# Mutating a nanobody against sulfur reduction protein DsrE

The target was sulfur reduction protein DsrE from Pseudomonadota, or possibly one domain of it.

Target sequence: MRLCLLINPTDHWQHAVKYAHQLAMATEDKHQLIGVFFYGTAANIITDSQEQSKWQSLAKTPLYICRTMMDDFKLSDESLEQAFTVIGMAPWIGLMEQADRIVEII

Starting nanobody, numbered sequentially along the chain: QVQLVESGGGLVQAGDSLRLACAASGITVEYVSVGWFRQAPGKEREYIARINFIDGSTYYADSVKGRYTISRDNAKNTAYLQMNSLKPEDTANYYCAADWNGKYLESEDDVQYWGQGTQVTVSS

All structures and effects on binding described here were predicted by a model, not measured in a laboratory.

## Step 1: Gly26 to Phe, Tyr104 to Asp

Phenylalanine in place of Gly26, with aspartate in place of Tyr104, was disfavored by the calculation relative to the starting nanobody. In CDR1, the Gly26 backbone had hydrogen-bonded to target Arg2, while Tyr104 in CDR3 had bonded to the backbone of target Gln82. The variant could not be placed reliably, and neither mutation could be blamed alone.

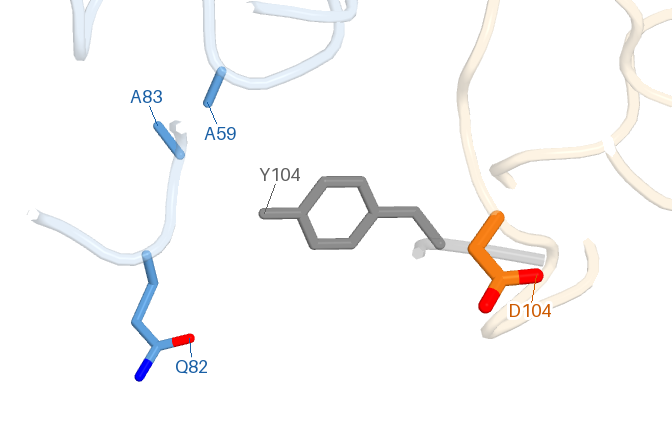
Aspartate (orange) in place of Tyr104 (gray), overlaid on the earlier pose, with target Ala59, Gln82 and Ala83 in blue. Each close-up shows one of several predicted models, with close polar atoms joined by dashes; a bond that most other predictions lack is treated as absent in the text.

## Step 2: Tyr104 to Ser

The calculation disfavored serine in place of Tyr104, and the binding position became uncertain. Serine kept a hydroxyl group but was probably too short to reach the surface that tyrosine had met at target Gln82.

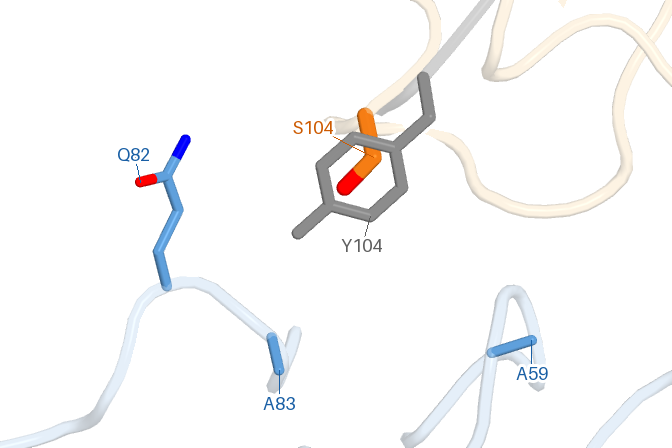
Serine in place of Tyr104, with target Ala59, Gln82 and Ala83.

## Step 3: Glu30 to Arg, Gly102 to Ser

Arginine in place of Glu30 and serine in place of Gly102 were together neither favored nor disfavored, so the starting design stayed. Position 30 in CDR1 made no lasting target contact with either charge. In CDR3, Gly102 had grazed target Tyr64, and serine added only a faint touch on target Thr85.

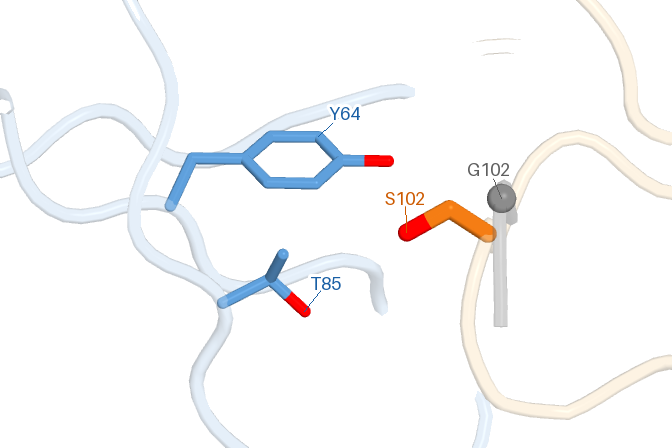
Serine in place of Gly102, with target Tyr64 and Thr85.

## Step 4: Gly26 to Thr, Ile54 to Val

With threonine in place of Gly26 and valine in place of Ile54, the design was disfavored. Ile54 in CDR2 had rested against target Tyr64 and Ile87. The shorter valine may have covered them less well, or threonine may have disturbed the backbone bond to target Arg2, but no dependable complex emerged.

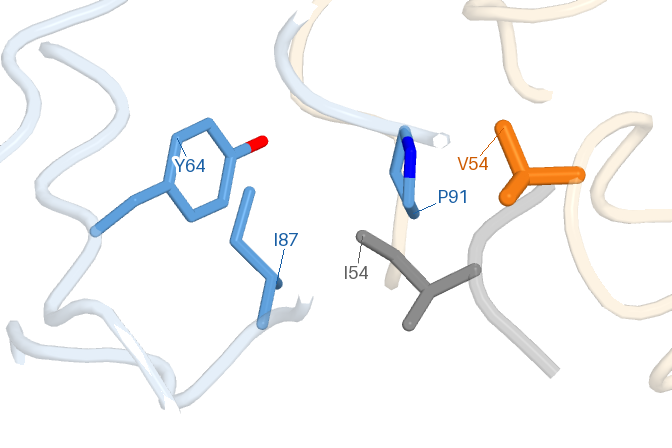
Valine in place of Ile54, overlaid on the earlier pose, with target Tyr64, Ile87 and Pro91.

## Step 5: Phe53 to Leu, Tyr113 to Asp

Pairing leucine in place of Phe53 with aspartate in place of Tyr113 was disfavored by the calculation. Phe53 in CDR2 had leaned on target Leu95, and Tyr113 in CDR3 had hydrogen-bonded to target Gln32. Both rings went at once, so either loss could have caused the variant's uncertain placement.

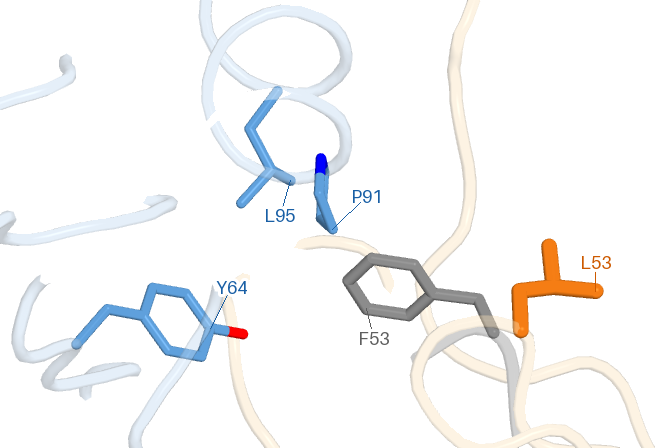
Leucine in place of Phe53, overlaid on the earlier pose, with target Tyr64, Pro91 and Leu95.

## Step 6: Phe53 to Met

Methionine in place of Phe53 was disfavored, leaving no trustworthy arrangement of the two proteins. Methionine is hydrophobic but slender and flexible, which suggested that the surface at target Leu95 preferred a broad, rigid ring.

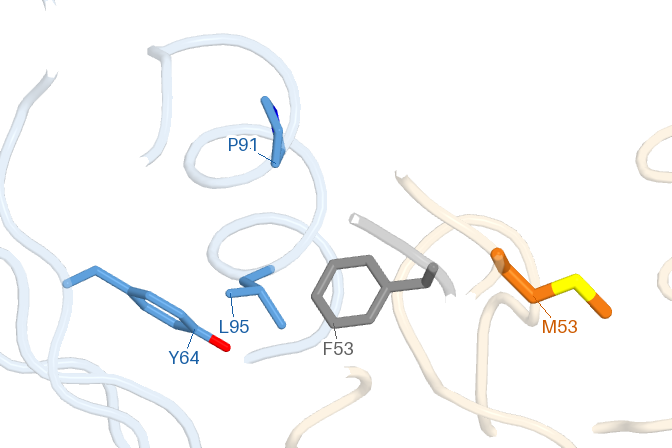
Methionine in place of Phe53, overlaid on the earlier pose, with target Tyr64, Pro91 and Leu95.

## Step 7: Gly26 to Ile, Tyr31 to Gln

Isoleucine in place of Gly26 came with glutamine in place of Tyr31, and the calculation disfavored the pair. Tyr31 in CDR1 had lain against Gly94 and Gln98 on a target helix. Glutamine lacks that flat face, and isoleucine restricts the backbone more than glycine does, so either might explain why the complex became uncertain.

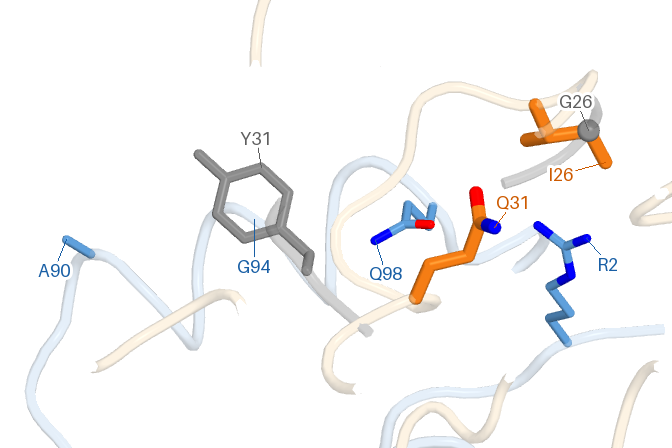
Glutamine in place of Tyr31 and isoleucine in place of Gly26, overlaid on the earlier pose, with target Arg2, Ala90, Gly94 and Gln98.

## Step 8: Phe53 to Trp

Tryptophan in place of Phe53 was strongly favored by the calculation, and this variant became the best design so far. The new side chain kept the contact with target Leu95 and extended to target Pro91. Elsewhere, binder Tyr31 gained contact with target Leu95, and binder Lys103 settled against target Gln82.

The larger ring system probably covered this hydrophobic patch more fully, and aromatic faces often sit well against proline. That reading also fitted the poorer results with methionine and, less directly, leucine.

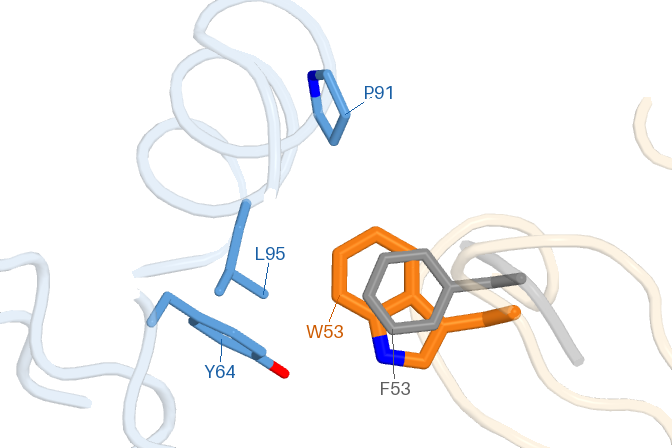
Tryptophan in place of Phe53, with target Tyr64, Pro91 and Leu95.

## Step 9: Tyr31 to Gly, Tyr104 to Lys

Against the design now carrying Trp53, glycine in place of Tyr31 plus lysine in place of Tyr104 was strongly disfavored. Tyr31 had covered target Gly94, Leu95 and Gln98, while Tyr104 had rested on target Ala83 and bonded to the backbone there and at Gln82. Without these tyrosines, the model found no convincing fit.

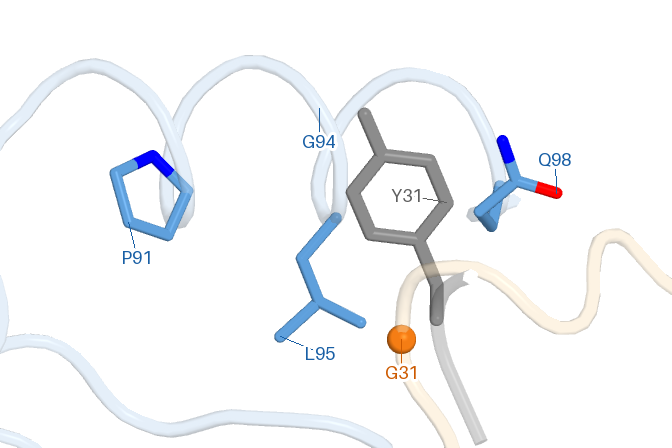
Glycine in place of Tyr31, overlaid on the earlier pose, with target Pro91, Gly94, Leu95 and Gln98.

## Step 10: Gln112 to Gly

Glycine in place of Gln112 was heavily disfavored. In this design, the CDR3 glutamine had both pressed against target Gln32 and hydrogen-bonded to it. The variant could not be positioned with confidence, suggesting that the interface depended on that contact at this stage.

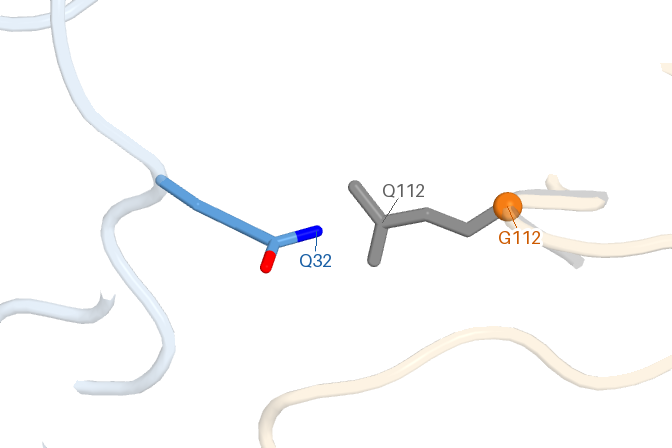
Glycine in place of Gln112, overlaid on the earlier pose, with target Gln32.

## Step 11: Asp109 to Trp

With tryptophan in place of Asp109, the design was strongly disfavored by the calculation. The CDR3 aspartate had only brushed target Lys60. Tryptophan formed a backbone hydrogen bond to that lysine, but binder Asn101 lost its contact with target Pro62. The bulky ring may have shifted the loop at a cost that outweighed the new bond.

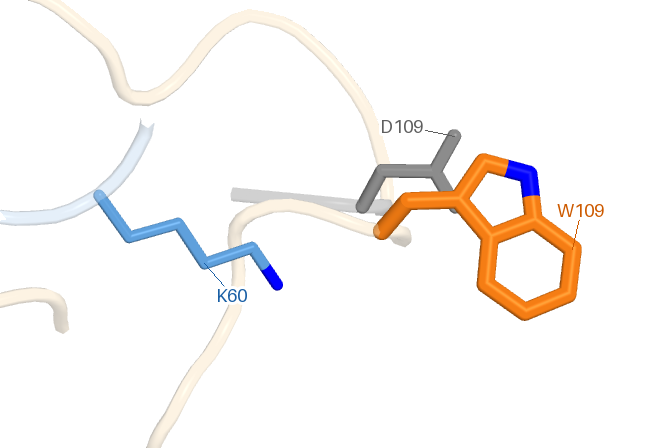
Tryptophan in place of Asp109, with target Lys60.

## Step 12: Gly26 to Glu, Ile27 to Thr

Glutamate in place of Gly26, together with threonine in place of Ile27, was disfavored by a wide margin. Gly26 had bonded to target Arg2, which Ile27 had only skimmed. An acid near an arginine might have formed a salt bridge, but no credible complex appeared to support one.

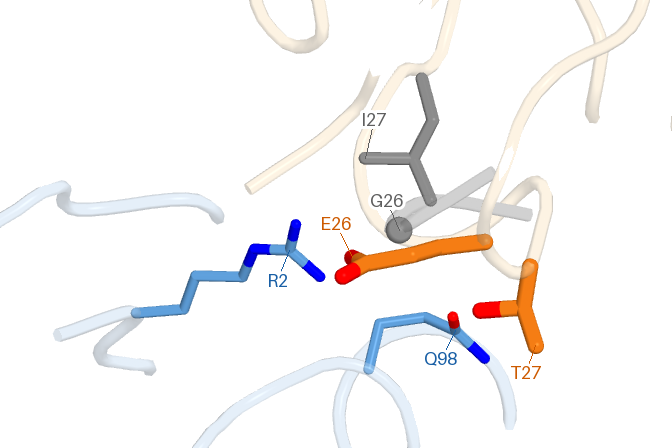
Threonine in place of Ile27 and glutamate in place of Gly26, overlaid on the earlier pose, with target Arg2 and Gln98.

## Step 13: Tyr31 to Met, Trp100 to Tyr

This step put methionine in place of Tyr31 and tyrosine in place of Trp100, which the calculation strongly disfavored. Trp100 in CDR3 had spanned target Arg2, Gln32, Ile34, Leu95 and Gln98. A smaller ring there, or the loss of Tyr31 from the target helix, could have accounted for the unsettled binding position.

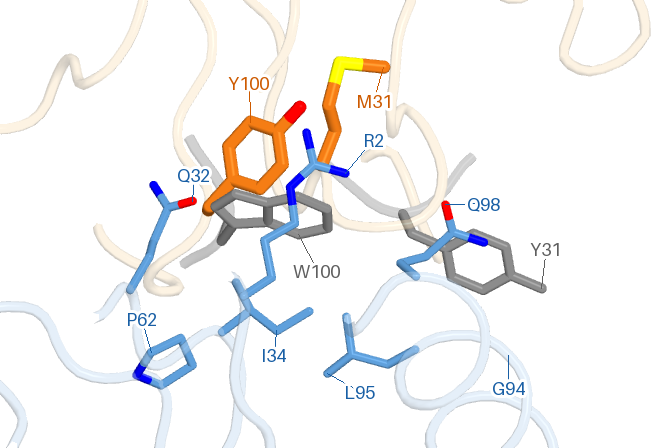
Tyrosine in place of Trp100 and methionine in place of Tyr31, overlaid on the earlier pose, with target residues including Arg2, Ile34, Leu95 and Gln98.

## Step 14: Lys103 to Glu, Tyr104 to Glu

Glutamate in place of both Lys103 and Tyr104 was strongly disfavored, with no reliable placement. These CDR3 neighbors had hydrogen-bonded to the target backbone from Gln82 to Phe84. Lysine and tyrosine side chains can donate hydrogen bonds to backbone carbonyls, whereas charged glutamate cannot, which may have contributed.

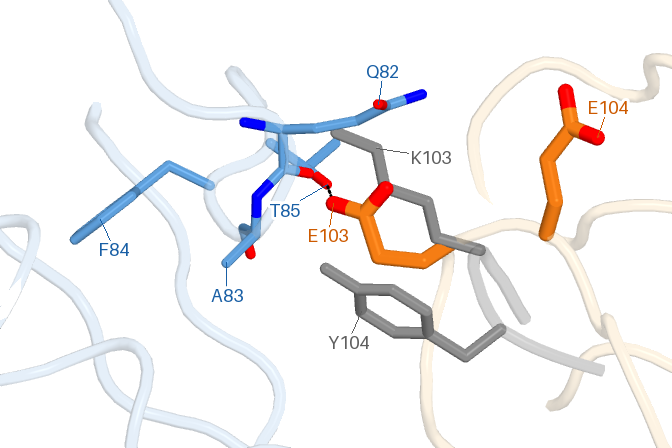
Glutamate in place of Lys103 and Tyr104, with target Gln82, Ala83, Phe84 and Thr85.

## Step 15: Gly26 to Phe, Tyr31 to Trp

Phenylalanine in place of Gly26 and tryptophan in place of Tyr31 made a heavily disfavored pair. The earlier contacts with target Arg2 and the helix gave way to an uncertain complex. Because every variant altering Gly26 had fared poorly, tryptophan at position 31 could not be judged separately.

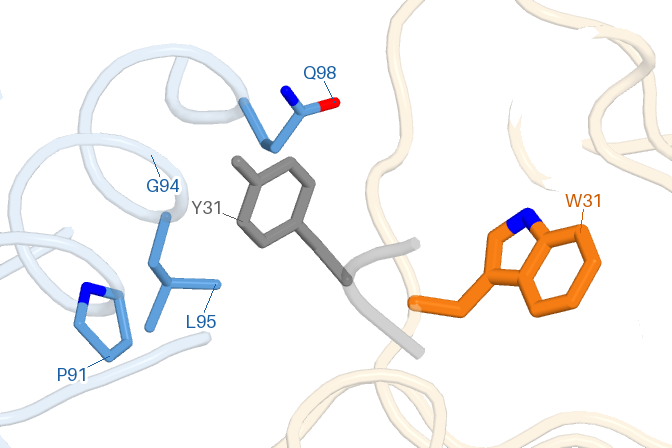
Tryptophan in place of Tyr31, overlaid on the earlier pose, with target Pro91, Gly94, Leu95 and Gln98.

## Step 16: Tyr31 to Asn

On its own, asparagine in place of Tyr31 was strongly disfavored by the calculation and gave no well-defined complex. Target Gly94 has no side chain, so it plausibly left a flat stretch of helix beside Leu95 and Gln98 that a ring could cover and a small polar amide could not.

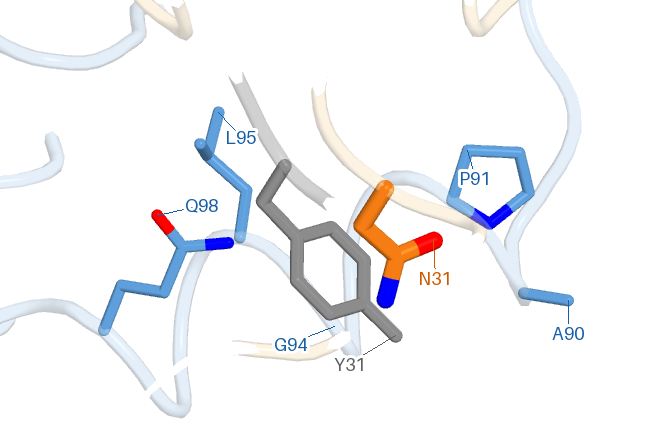
Asparagine in place of Tyr31, with target Ala90, Pro91, Gly94, Leu95 and Gln98.

## Step 17: Trp100 to Gln, Tyr104 to Phe

Combining glutamine in place of Trp100 with phenylalanine in place of Tyr104 was sharply disfavored. The mutations removed the broad ring lying between target Arg2 and Leu95, along with the hydroxyl at binder position 104. The predicted complex was too uncertain to show which loss mattered more.

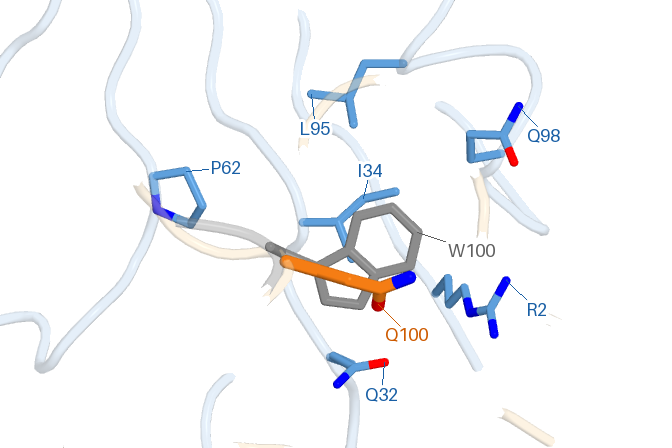
Glutamine in place of Trp100, overlaid on the earlier pose, with target residues including Arg2, Gln32, Ile34 and Leu95.

## Step 18: Ser33 to Ala, Asp110 to Phe

Alanine in place of Ser33 with phenylalanine in place of Asp110 was favored, and both joined Trp53 in the best design so far. Position 33 in CDR1 had no persistent target contact before or after. In CDR3, Asp110 had formed a salt bridge with target Lys60, whereas phenylalanine lay against target Ala59 and Lys60.

Binder Lys103 gained contact with target Ala83 but lost its bond to the Phe84 backbone, and binder Tyr104 lost its bonds to target Gln82 and Ala83. Nonpolar contact with alanine and lysine's hydrocarbon stem may have outweighed these polar losses, although an indirect effect of binder Ala33 could not be excluded.

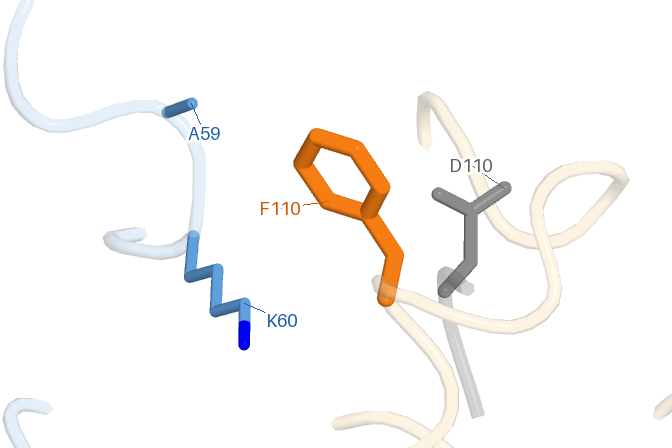
Phenylalanine in place of Asp110, with target Ala59 and Lys60.

## Step 19: Val29 to Ile, Gln112 to Gly

Isoleucine in place of Val29 plus glycine in place of Gln112 was favored by the calculation, and both were kept. Neither residue at CDR1 position 29 held a stable target contact. Gln112 by now only grazed target Gln32 and Lys60, and glycine made no lasting contact, while binder Asn101 gained one with target Thr61.

The same glycine had been heavily disfavored in step 10, when Gln112 still hydrogen-bonded to the target. With that bond gone, the side chain had probably become dispensable, though Ile29 may also have compensated. The contacts did not clearly explain the gain.

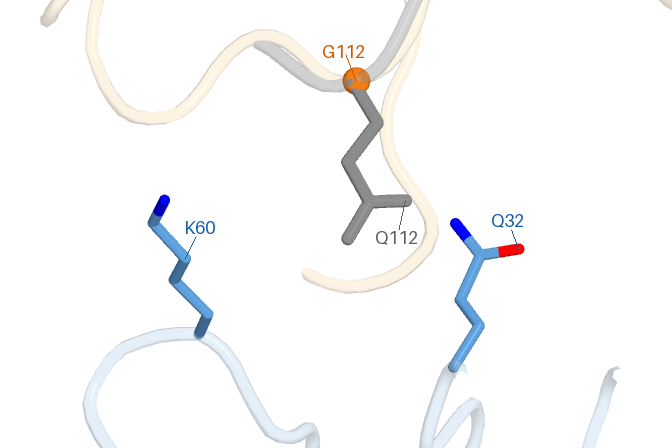
Glycine in place of Gln112, with target Gln32 and Lys60.

## The resulting design

The overall best design came from step 19 and carried Ile29, Ala33, Trp53, Phe110 and Gly112. The calculation strongly favored it over the start and predicted its interface with confidence.

Final sequence: QVQLVESGGGLVQAGDSLRLACAASGITIEYVAVGWFRQAPGKEREYIARINWIDGSTYYADSVKGRYTISRDNAKNTAYLQMNSLKPEDTANYYCAADWNGKYLESEDFVGYWGQGTQVTVSS

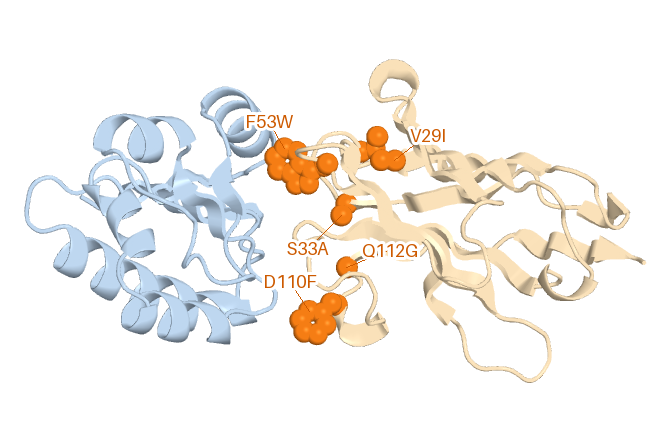
The final complex, with the target in pale blue, the binder in pale orange and the mutated side chains as orange spheres.

## What DsrE wanted from a binder

The predictions favored aromatic coverage around target Leu95. Binder Trp53, the only gain traced to a single mutation, covered target Pro91 and Leu95 and in the final design hydrogen-bonded to target Tyr64. Binder Tyr31 lay along the same helix, Trp100 reached from it to target Arg2, Gln32 and Ile34, and hydrophobic Ile54 met target Tyr64 and Ile87.

Around that core, the favored design set the rings of Phe110 and Tyr104 against target Ala59. Polar side chains supplied hydrogen bonds: binder Asn101 to the target backbone at Ala59 and Thr61, Lys103 to target Thr85 and the Gln82 backbone, Thr28 to target Gln98, and Tyr113 to target Gln32. Binder Gly26 kept its backbone bond to target Arg2.

The predictions argued against small polar residues at binder positions 31 and 104, methionine at 53 and tryptophan at 109. They also favored keeping Gly26, Ile54, Trp100, Lys103 and Tyr113, although these were changed only in pairs. The salt bridge to target Lys60 was expendable, while removing binder Gln112 was favored only alongside other mutations, after its contact had faded.